Fitting an antibody to a glutaredoxin family protein

A tryptophan sits between two cysteines near the start of a helix in our target, a glutaredoxin family protein. Lysines follow it along the helix, and nearby loops offer a mix of greasy and polar groups. The binder is an antibody Fv, made of a heavy and a light variable domain. Every structure and every shift in binding described here comes from computation, not measurement.

The target sequence: MKERMETTKVPGENKKHRVLMYAISTCPWCKKAKKFLIDNNIEYEYIDIDLCDEEDQQKIRKDILMRGRQLIYPMIIIDEKIYSNPHEDELMAALES

The starting design: VH: QVQLVQSGAEVKKPGASVKVSCKASGYTFTDYIMHWVRQAPGQGLEWIGYIIPVIGDTYYNQKFKNRVTMTRDTSTSTAYMELSRLRSEDTAVYYCARLYFDEDDESVSFDIWGQGTTLTVSS VL: DIQMTQSPSSLSASVGDRVTITCKASQSSSSIFDNGLNWYQQKPGKAPKLLIYADSTLQSGVPSRFSGSGSGTDFTLTISPVQAEDFATYYCQQEDDNVYTFGAGTKLELK

In silico complex, binder last:
């Protein structure tokens, strides 16, 4: 059971993949990514890192860095593969595969 | 009134470091990403990187990644940029600039700029 | 990464002229982060000033003699009619893939 951090769950008809986003609540790219997923009916969940306490922020940073990625937001994890601020075509390809 | 006020001019020798400050007023500092841009004499604008003030995370132009450090102090609404191992080609005016998001156009732009900080690196 | 080719590098004009400045991106931005193309004005010794954002939207307080157009890879800034205070350097700028790129600038000089 993964009980480390609470996520916000967003319903969507497309449930093909497990999608998690690390976001910043005031970040323009994060807002656009959330809208993109909603507009394409993708079920996903997210964490707004800036609204977490410092301990949870450090856990998220460590997770991203352990995956060999820079701290670029939004960070989108699809099934186990991580995408840092992806292009639309890259994101669609991942969601369709 | 929204403004960004930067620290004064600096003269440095090659190999030294410089730390430029940028104090924000008239808006919520932690709501906007802060960028740094430089301009060598007679040249165009060159993007250095940004800091996300609410969490302190940064992203740098690869050209500067090994020499630049951006920090902030949210209690004073101040962003900082430090450039190390200075060379003569680092002589430039350094600007901070606020990244503004327009929700209607879903676009970003640098709507407010600091007045610039002149750095001279001379042997 | 998008490379911005701005032309001409300089041009001369008289007050009252119509001038156009072009900016060409090496590729279209197709990401969810296509945030539009911006234009900035810079006078000697001063910070850049935002003129146009989202390709064609005038920033508050910018005179209507400035206009932006274009899409995809080809963008144009038009000044008509040119006024004495418009002699400056103009930069286009776009973001893609977390990289912010400026054109090399176009200097508008009094003829």
């Amino acid at each position: 059971m993964k009980e480390r951090m609470e996520t916000t769950k967003v319903p969507g008809e497309n449930k093909k993949h497990r999608v998690l986003m690390y976001a910043i609540s005031t970040c323009p790219w994060c807002k656009k990514a959330k809208k993109f997923l909603i507009d394409n009916n993708i079920e996903y969940e997210y964490i707004d890192i800036d609204l977490c306490d410092e301990e949870d922020q450090q856990k998220i940073r460590k997770d991203i860095l352990m995956r060999g990625r820079q701290l670029i937001y939004p960070m989108i994890i699809i099934d186990e593969k991580i995408y840092s601020n992806p292009h639309e075509d890259e994101l669609m390809a991942a969601l369709e595969s | 009134q929204v403004q960004l006020v930067q620290s004064g001019a600096e003269v440095k020798k090659p190999g030294a470091s410089v730390k430029v400050s940028c104090k924000a007023s008239g808006y919520t500092f932690t709501d906007y990403i802060m960028h740094w841009v430089r301009q060598a004499p007679g040249q165009g604008l060159e993007w250095i990187g940004y800091i996300i003030p609410v969490i302190g995370d940064t992203y740098y132009n690869q050209k500067f990644k090994n020499r630049v450090t951006m920090t902030r102090d949210t209690s004073t609404s101040t962003a900082y940029m430090e450039l190390s191992r200075l060379r003569s080609e680092d002589t430039a005016v350094y600007y901070c600039a606020r990244l503004y998001f327009d929700e209607d156009d879903e676009s970003v732009s640098f709507d407010i700029w600091g007045q610039g900080t002149t750095l001279t690196v001379s042997s | 990464d998008i490379q911005m080719t701005q032309s001409p590098s300089s041009l001369s004009a008289s007050v009252g002229d119509r001038v156009t400045i072009t900016c060409k991106a090496s590729q279209s931005s197709s990401s969810i982060f296509d945030n539009g193309l911006n234009w900035y004005q810079q006078k000697p010794g001063k910070a850049p000033k935002l003129l146009i954002y989202a390709d064609s939207t005038l920033q508050s307080g910018v005179p209507s003699r400035f206009s932006g157009s274009g899409s995809g890879t080809d963008f144009t800034l038009t000044i008509s009619p040119v006024q004495a205070e418009d002699f400056a350097t103009y930069y286009c700028q776009q973001e893609d893939d977390n990289v912010y790129t400026f054109g090399a600038g176009t200097k508008l000089e009094l003829k």

Antibody residues carry H: or L: for the heavy or light chain, and target residues have no prefix. Numbering runs sequentially along each chain rather than following an antibody scheme.

In the starting model, H:Ile33, H:Leu99, L:Glu95 and L:Tyr100 surround Trp29. The antibody's CDR-H2 loop meets Arg61 and Tyr73, while CDR-H3 and CDR-L1 lie along the lysine-rich helix. Each variant is built on, and compared with, the best design so far, which we call the reference.

Is H:I33L/H:E106D favourable or unfavourable for binding? Unfavourable, by prediction. H:Ile33 rests against Trp29, but leucine, with the same atoms branched differently, finds no stable contact. H:Glu106 lies against Lys35 and makes a backbone hydrogen bond to Lys32, whereas the shorter aspartate forms a salt bridge with Lys32. The whole antibody shifts, taking H:Phe101 off Lys31 and moving H:Val108 from Pro28 to Trp29. The new charge pair apparently cannot pay for that disturbance, and the starting design remains the reference.

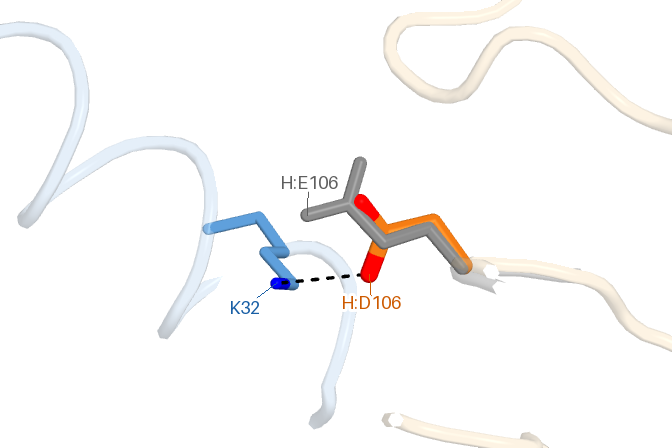
H:E106D beside Lys32, with the old binder laid onto the new pose, the old side chain in gray, the new one in orange and the target in blue. Here and below, any dashes link polar atoms that lie close in one sampled model; the discussion ignores those that don't recur across predictions.

Would L:I32N/L:N98S be worth keeping? Not especially, as predicted binding barely changes. L:Ile32 has a hydrophobic contact with Phe36, while asparagine only brushes Lys32 and His87. L:Asn98 and its serine replacement both hardly reach the target. Lys32 loses its hydrogen bond from L:Asn35 but picks up other contacts, which may balance the losses. Neither mutation is kept.

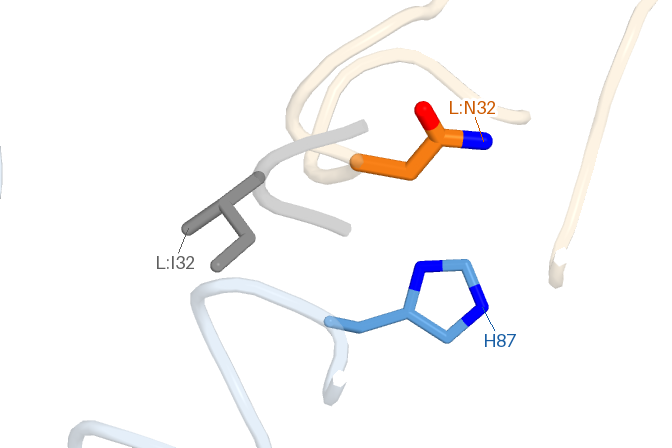
L:I32N near His87, with the old binder overlaid on the new pose.

Is H:E103Y/L:F33L an upgrade over the reference? No, it is a large predicted downgrade, and it is dropped. Tyrosine cannot reproduce the salt bridge from H:Glu103 to Lys31, and leucine replaces a ring that grazes Trp29, Lys32 and Pro86. Losing the charge pair is a plausible cause, but the variant has no reliable bound structure, and either mutation could be responsible.

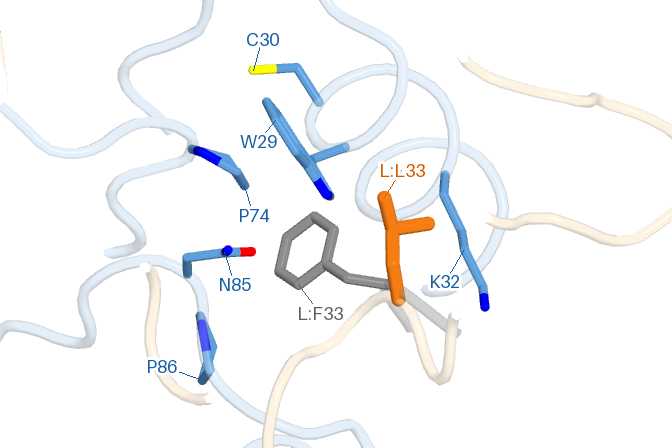
L:F33L among Trp29, Lys32, Pro74 and Pro86.

Is the effect of H:E106N/L:I32N on affinity positive, negative or null? Essentially null in the model. H:Asn106 leans on Lys32 without the glutamate's contact with Lys35. L:Asn32 leaves Phe36, this time settling against His87 and hydrogen bonding to the backbone of Pro86 and Glu88. New hydrogen bonds often bring little net gain because both partners must first give up water, which may be the case here. The reference stands.

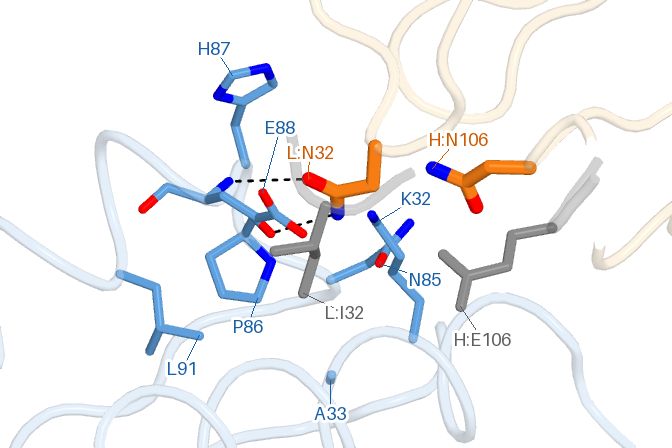
L:I32N and H:E106N with Lys32, Pro86, His87 and Glu88.

Is binding weaker or stronger with H:E106D/L:D34N? Neither, as computed. H:Asp106 again trades the glutamate's contacts for a salt bridge to Lys32. L:Asp34 has a backbone hydrogen bond to that lysine, but asparagine holds no lasting contact. Elsewhere, L:Ser30 gains a hydrogen bond to His87 while CDR-H3 loses packing on Pro28 and Lys31. Gains and losses seem to cancel, so nothing carries forward.

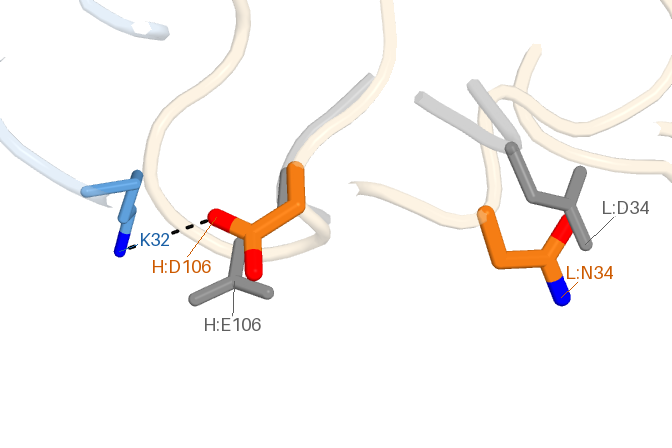
H:E106D and L:D34N around Lys32, with the old binder overlaid on the new pose.

Does H:I55R/L:D96G hurt binding? Yes, it is predicted to hurt badly. H:Ile55 nestles against Ile24, Asp50 and Tyr73, with a backbone hydrogen bond to Arg61. Arginine would bring a long, positive side chain close to that target arginine. L:Asp96 only skims His87, though glycine could loosen its loop. Both explanations are guesses, since the model cannot place this variant with confidence. The reference is unchanged.

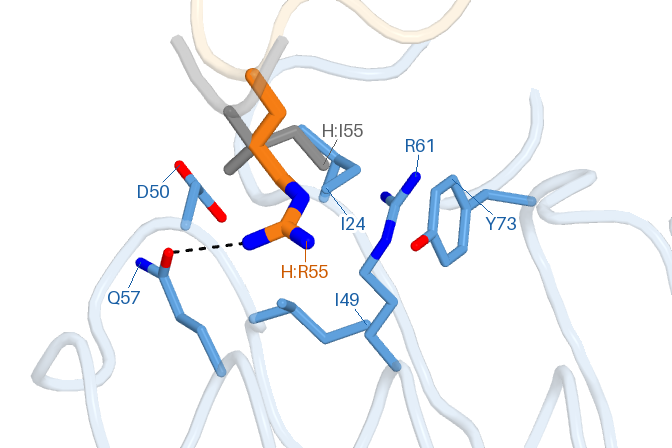
H:I55R with Ile24, Asp50, Arg61 and Tyr73.

Is H:F101L/L:I32R favourable or unfavourable? Neither, since the prediction looks neutral. H:Phe101 covers Pro28 and Lys31, and the smaller leucine keeps only Pro28. L:Arg32 exchanges the isoleucine's Phe36 contact for packing on His87 and a hydrogen bond to the Asn85 backbone. The pair is not adopted, but L:Ile32 looks replaceable, perhaps because polar side chains can find other partners nearby.

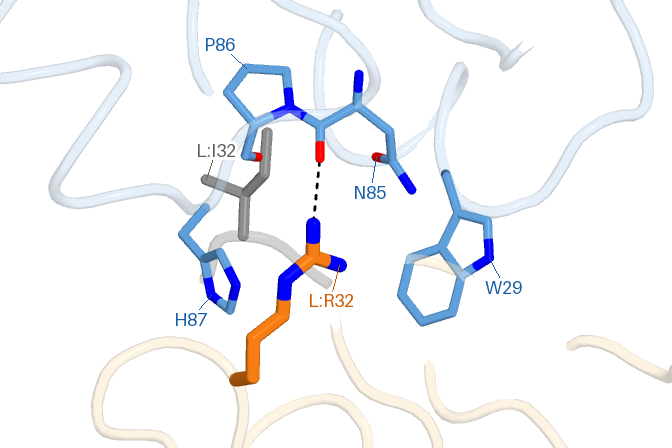
L:I32R near Asn85, Pro86 and His87, with the old binder overlaid on the new pose.

If L:S30E/L:E95D were adopted, would it be worth keeping? Yes, predicted binding improves, and this becomes the reference. Neither L:Ser30 nor the glutamate replacing it holds onto the target. L:Glu95 presses against Trp29, while the shorter aspartate scarcely reaches it, and H:Phe101 gains contact with Lys32. The contacts do not clearly explain the gain, although drawing a negative charge back from the tryptophan ring could help.

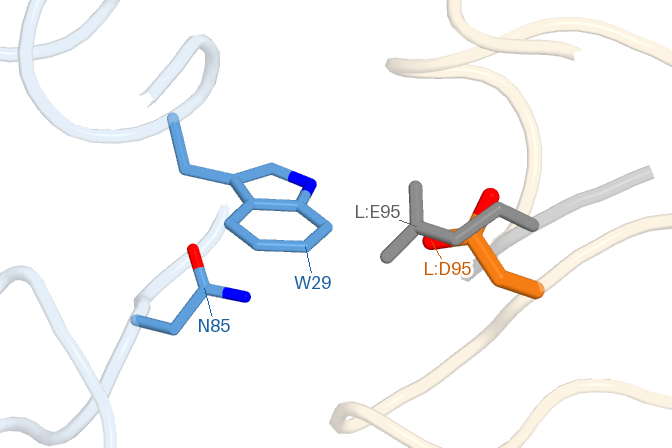
L:E95D beside Trp29 and Asn85.

Is L:E30S/L:D95I an upgrade? Yes, the model makes it an upgrade, and it takes over as the reference. The restored L:Ser30 touches His87, and L:Ile95 packs against Trp29 where aspartate falls short. L:Ile32 also gains Pro86, although L:Asp34 and L:Asn35 lose their hydrogen bonds to Lys32.

With the serine back, this design differs from the start only by L:E95I, so that mutation accounts for the predicted gain over the start. A reading that fits glutamate, aspartate and isoleucine is that Trp29 is poorly served by a close acid, better by a more distant one, and best by a hydrocarbon neighbour.

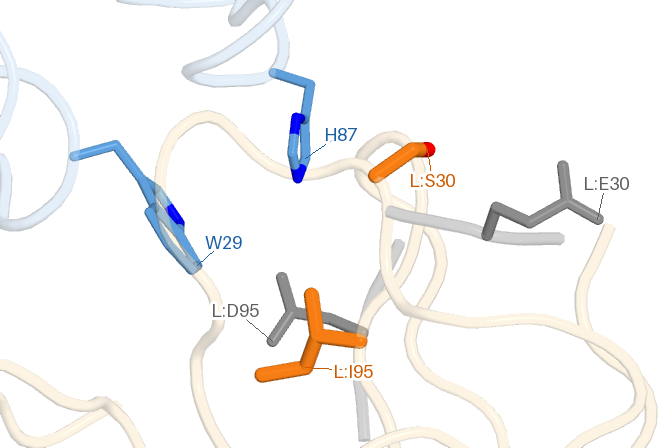
L:E30S and L:D95I with His87 and Trp29, with the old binder overlaid on the new pose.

Does H:V54Y/L:S30Y have a positive, negative or null effect on affinity? Strongly negative, by prediction. Both mutations put a large ring where a small side chain already meets the target, H:Val54 at Asp50 and L:Ser30 at His87. Crowding is a reasonable suspicion, but no dependable pose emerges to show where it might occur. Both are discarded.

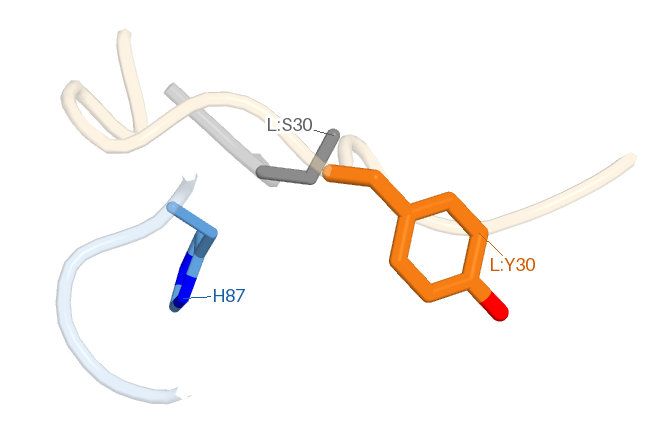
L:S30Y next to His87.

Weaker or stronger: the antibody with H:F101Y/L:F33M? Stronger in the model, and both mutations carry forward. In the current reference, H:Phe101 touches Pro28, Lys31 and Lys32, and tyrosine retains Pro28 and Lys31. L:Phe33 by now lies against Trp29 and Lys32, and methionine keeps both while adding Pro28. A flexible, nonpolar chain may follow this surface better than a rigid ring, though this comparison cannot separate its contribution from the tyrosine's.

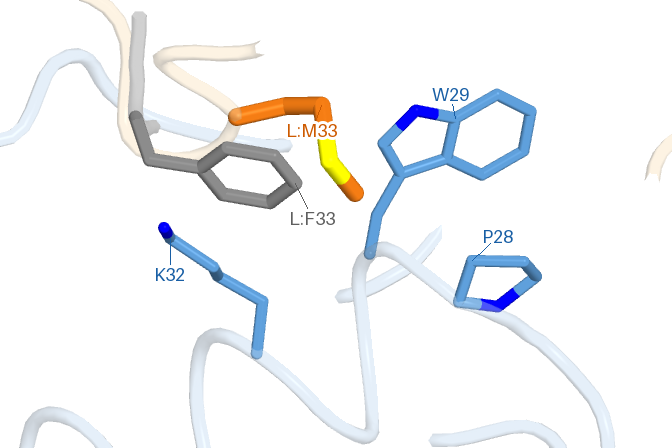
L:F33M with Pro28, Trp29 and Lys32.

Does H:I33V/L:S31G hurt binding? Yes, computed binding falls sharply, so the reference stays. Here H:Ile33 lightly touches Cys27, Pro28 and Trp29, and the shorter valine has no steady contact. L:Ser31 rests on His87, while glycine makes a backbone hydrogen bond to it. These modest changes do not account for so large a loss, though a gap beside Trp29 or a floppier CDR-L1 might contribute.

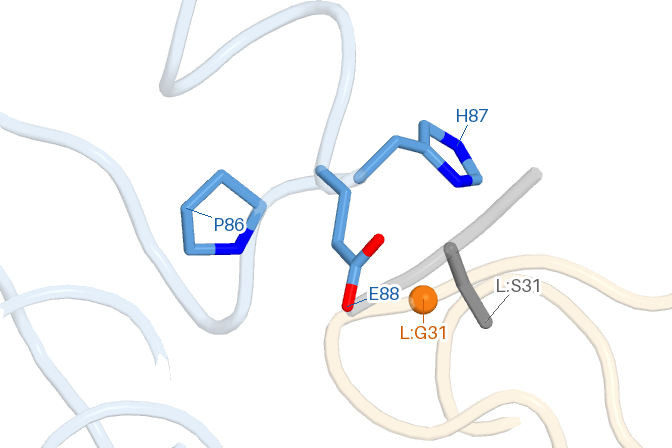
L:S31G beside Pro86, His87 and Glu88.

Is H:V108T/L:N98R favourable or unfavourable for binding? Favourable, the prediction says, making this the new reference. Threonine is shaped much like valine and keeps the contact with Pro28. L:Asn98 merely grazes the target, but arginine stretches along Trp29 and Ile72 and hydrogen bonds to the backbone of Tyr73 and Ser84. Its long stem suits nonpolar surfaces, and its tip can donate to backbone carbonyls. That makes it the likelier contributor, although neither mutation is tested alone.

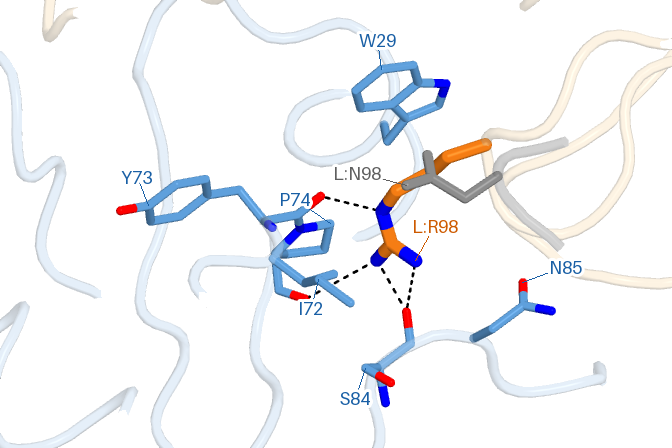
L:N98R with Trp29, Ile72, Tyr73 and Ser84.

Would L:M33F/L:R98N be worth keeping? No, predicted binding declines. L:Met33 now sits against Trp29, Pro74, Asn85 and Pro86, and phenylalanine trades the prolines for Lys32 and Ala33. Asparagine gives up the packing and backbone hydrogen bonds of L:Arg98. Because the heavy chain is untouched, this reversal supports the methionine and arginine as a pair, and both stay.

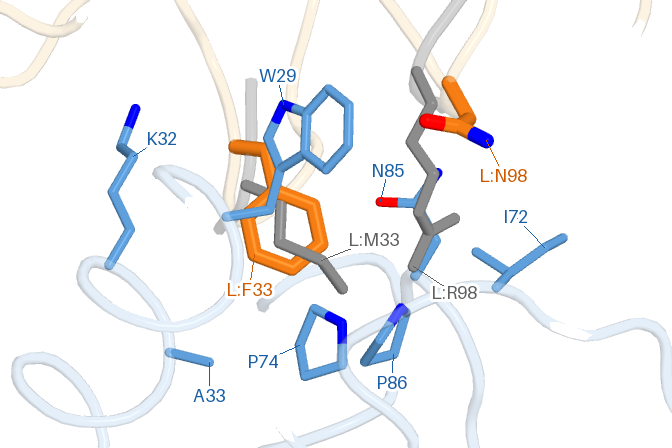
L:M33F and L:R98N with Trp29, Lys32, Ile72, Pro74 and Asn85.

Is L:S31R/L:D97L an upgrade over the reference? No, it is a steep downgrade in predicted binding, and it is set aside. L:Ser31 and L:Asp97 both hydrogen bond to Asn85 in the reference. Their replacements lose those bonds, with arginine just brushing Glu88 and leucine barely reaching Asn85. L:Ile32 also lets go of Ala33 and Pro86, and L:Met33 of Pro74. The short polar residues may help hold their hydrophobic neighbours in place.

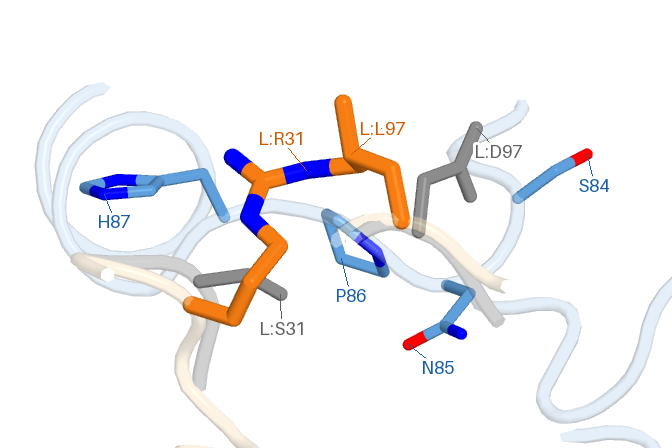
L:S31R and L:D97L with Ser84, Asn85, Pro86 and His87.

The best design overall is therefore H:F101Y/H:V108T/L:F33M/L:E95I/L:N98R. It is predicted to bind far better than the start, and its interface is modelled with confidence.

Its sequence: VH: QVQLVQSGAEVKKPGASVKVSCKASGYTFTDYIMHWVRQAPGQGLEWIGYIIPVIGDTYYNQKFKNRVTMTRDTSTSTAYMELSRLRSEDTAVYYCARLYYDEDDESTSFDIWGQGTTLTVSS VL: DIQMTQSPSSLSASVGDRVTITCKASQSSSSIMDNGLNWYQQKPGKAPKLLIYADSTLQSGVPSRFSGSGSGTDFTLTISPVQAEDFATYYCQQIDDRVYTFGAGTKLELK

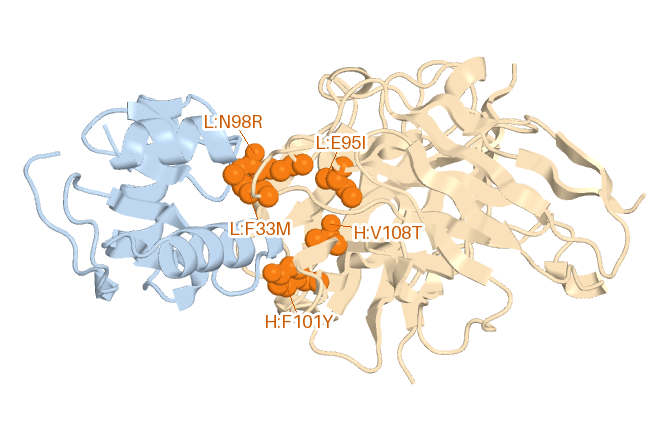
The final complex, with the target in pale blue, the antibody in pale orange and side chains that differ from the start as orange spheres.

What the predictions favour, above all, is nonpolar packing around Trp29 and Pro28. L:Ile95 has the cleanest evidence, and H:Ile33, H:Tyr50, H:Leu99, H:Tyr101 and H:Thr108 share that patch. Long, flexible side chains at L:Met33 and L:Arg98 link the tryptophan to the neighbouring loops, with the arginine also bonding to the target's backbone.

Around this centre, the favoured design keeps short polar residues at L:Ser31 and L:Asp97 for Asn85, compact hydrophobic ones at H:Val54 and H:Ile55, and acids at H:Asp57 and H:Glu103 for Arg61 and Lys31. L:Ile32 and H:Glu106 appear more forgiving, though new polar contacts there bring no predicted gain.

The predictions argue against pressing an acid onto Trp29. With less certainty, because the mutations come in pairs, they also discourage reshaping H:Ile33, putting tyrosine or arginine into the compact CDR-H2 positions or in place of L:Ser30 and L:Ser31, introducing glycine into the light-chain loops, and removing the polar partners of Lys31 and Asn85.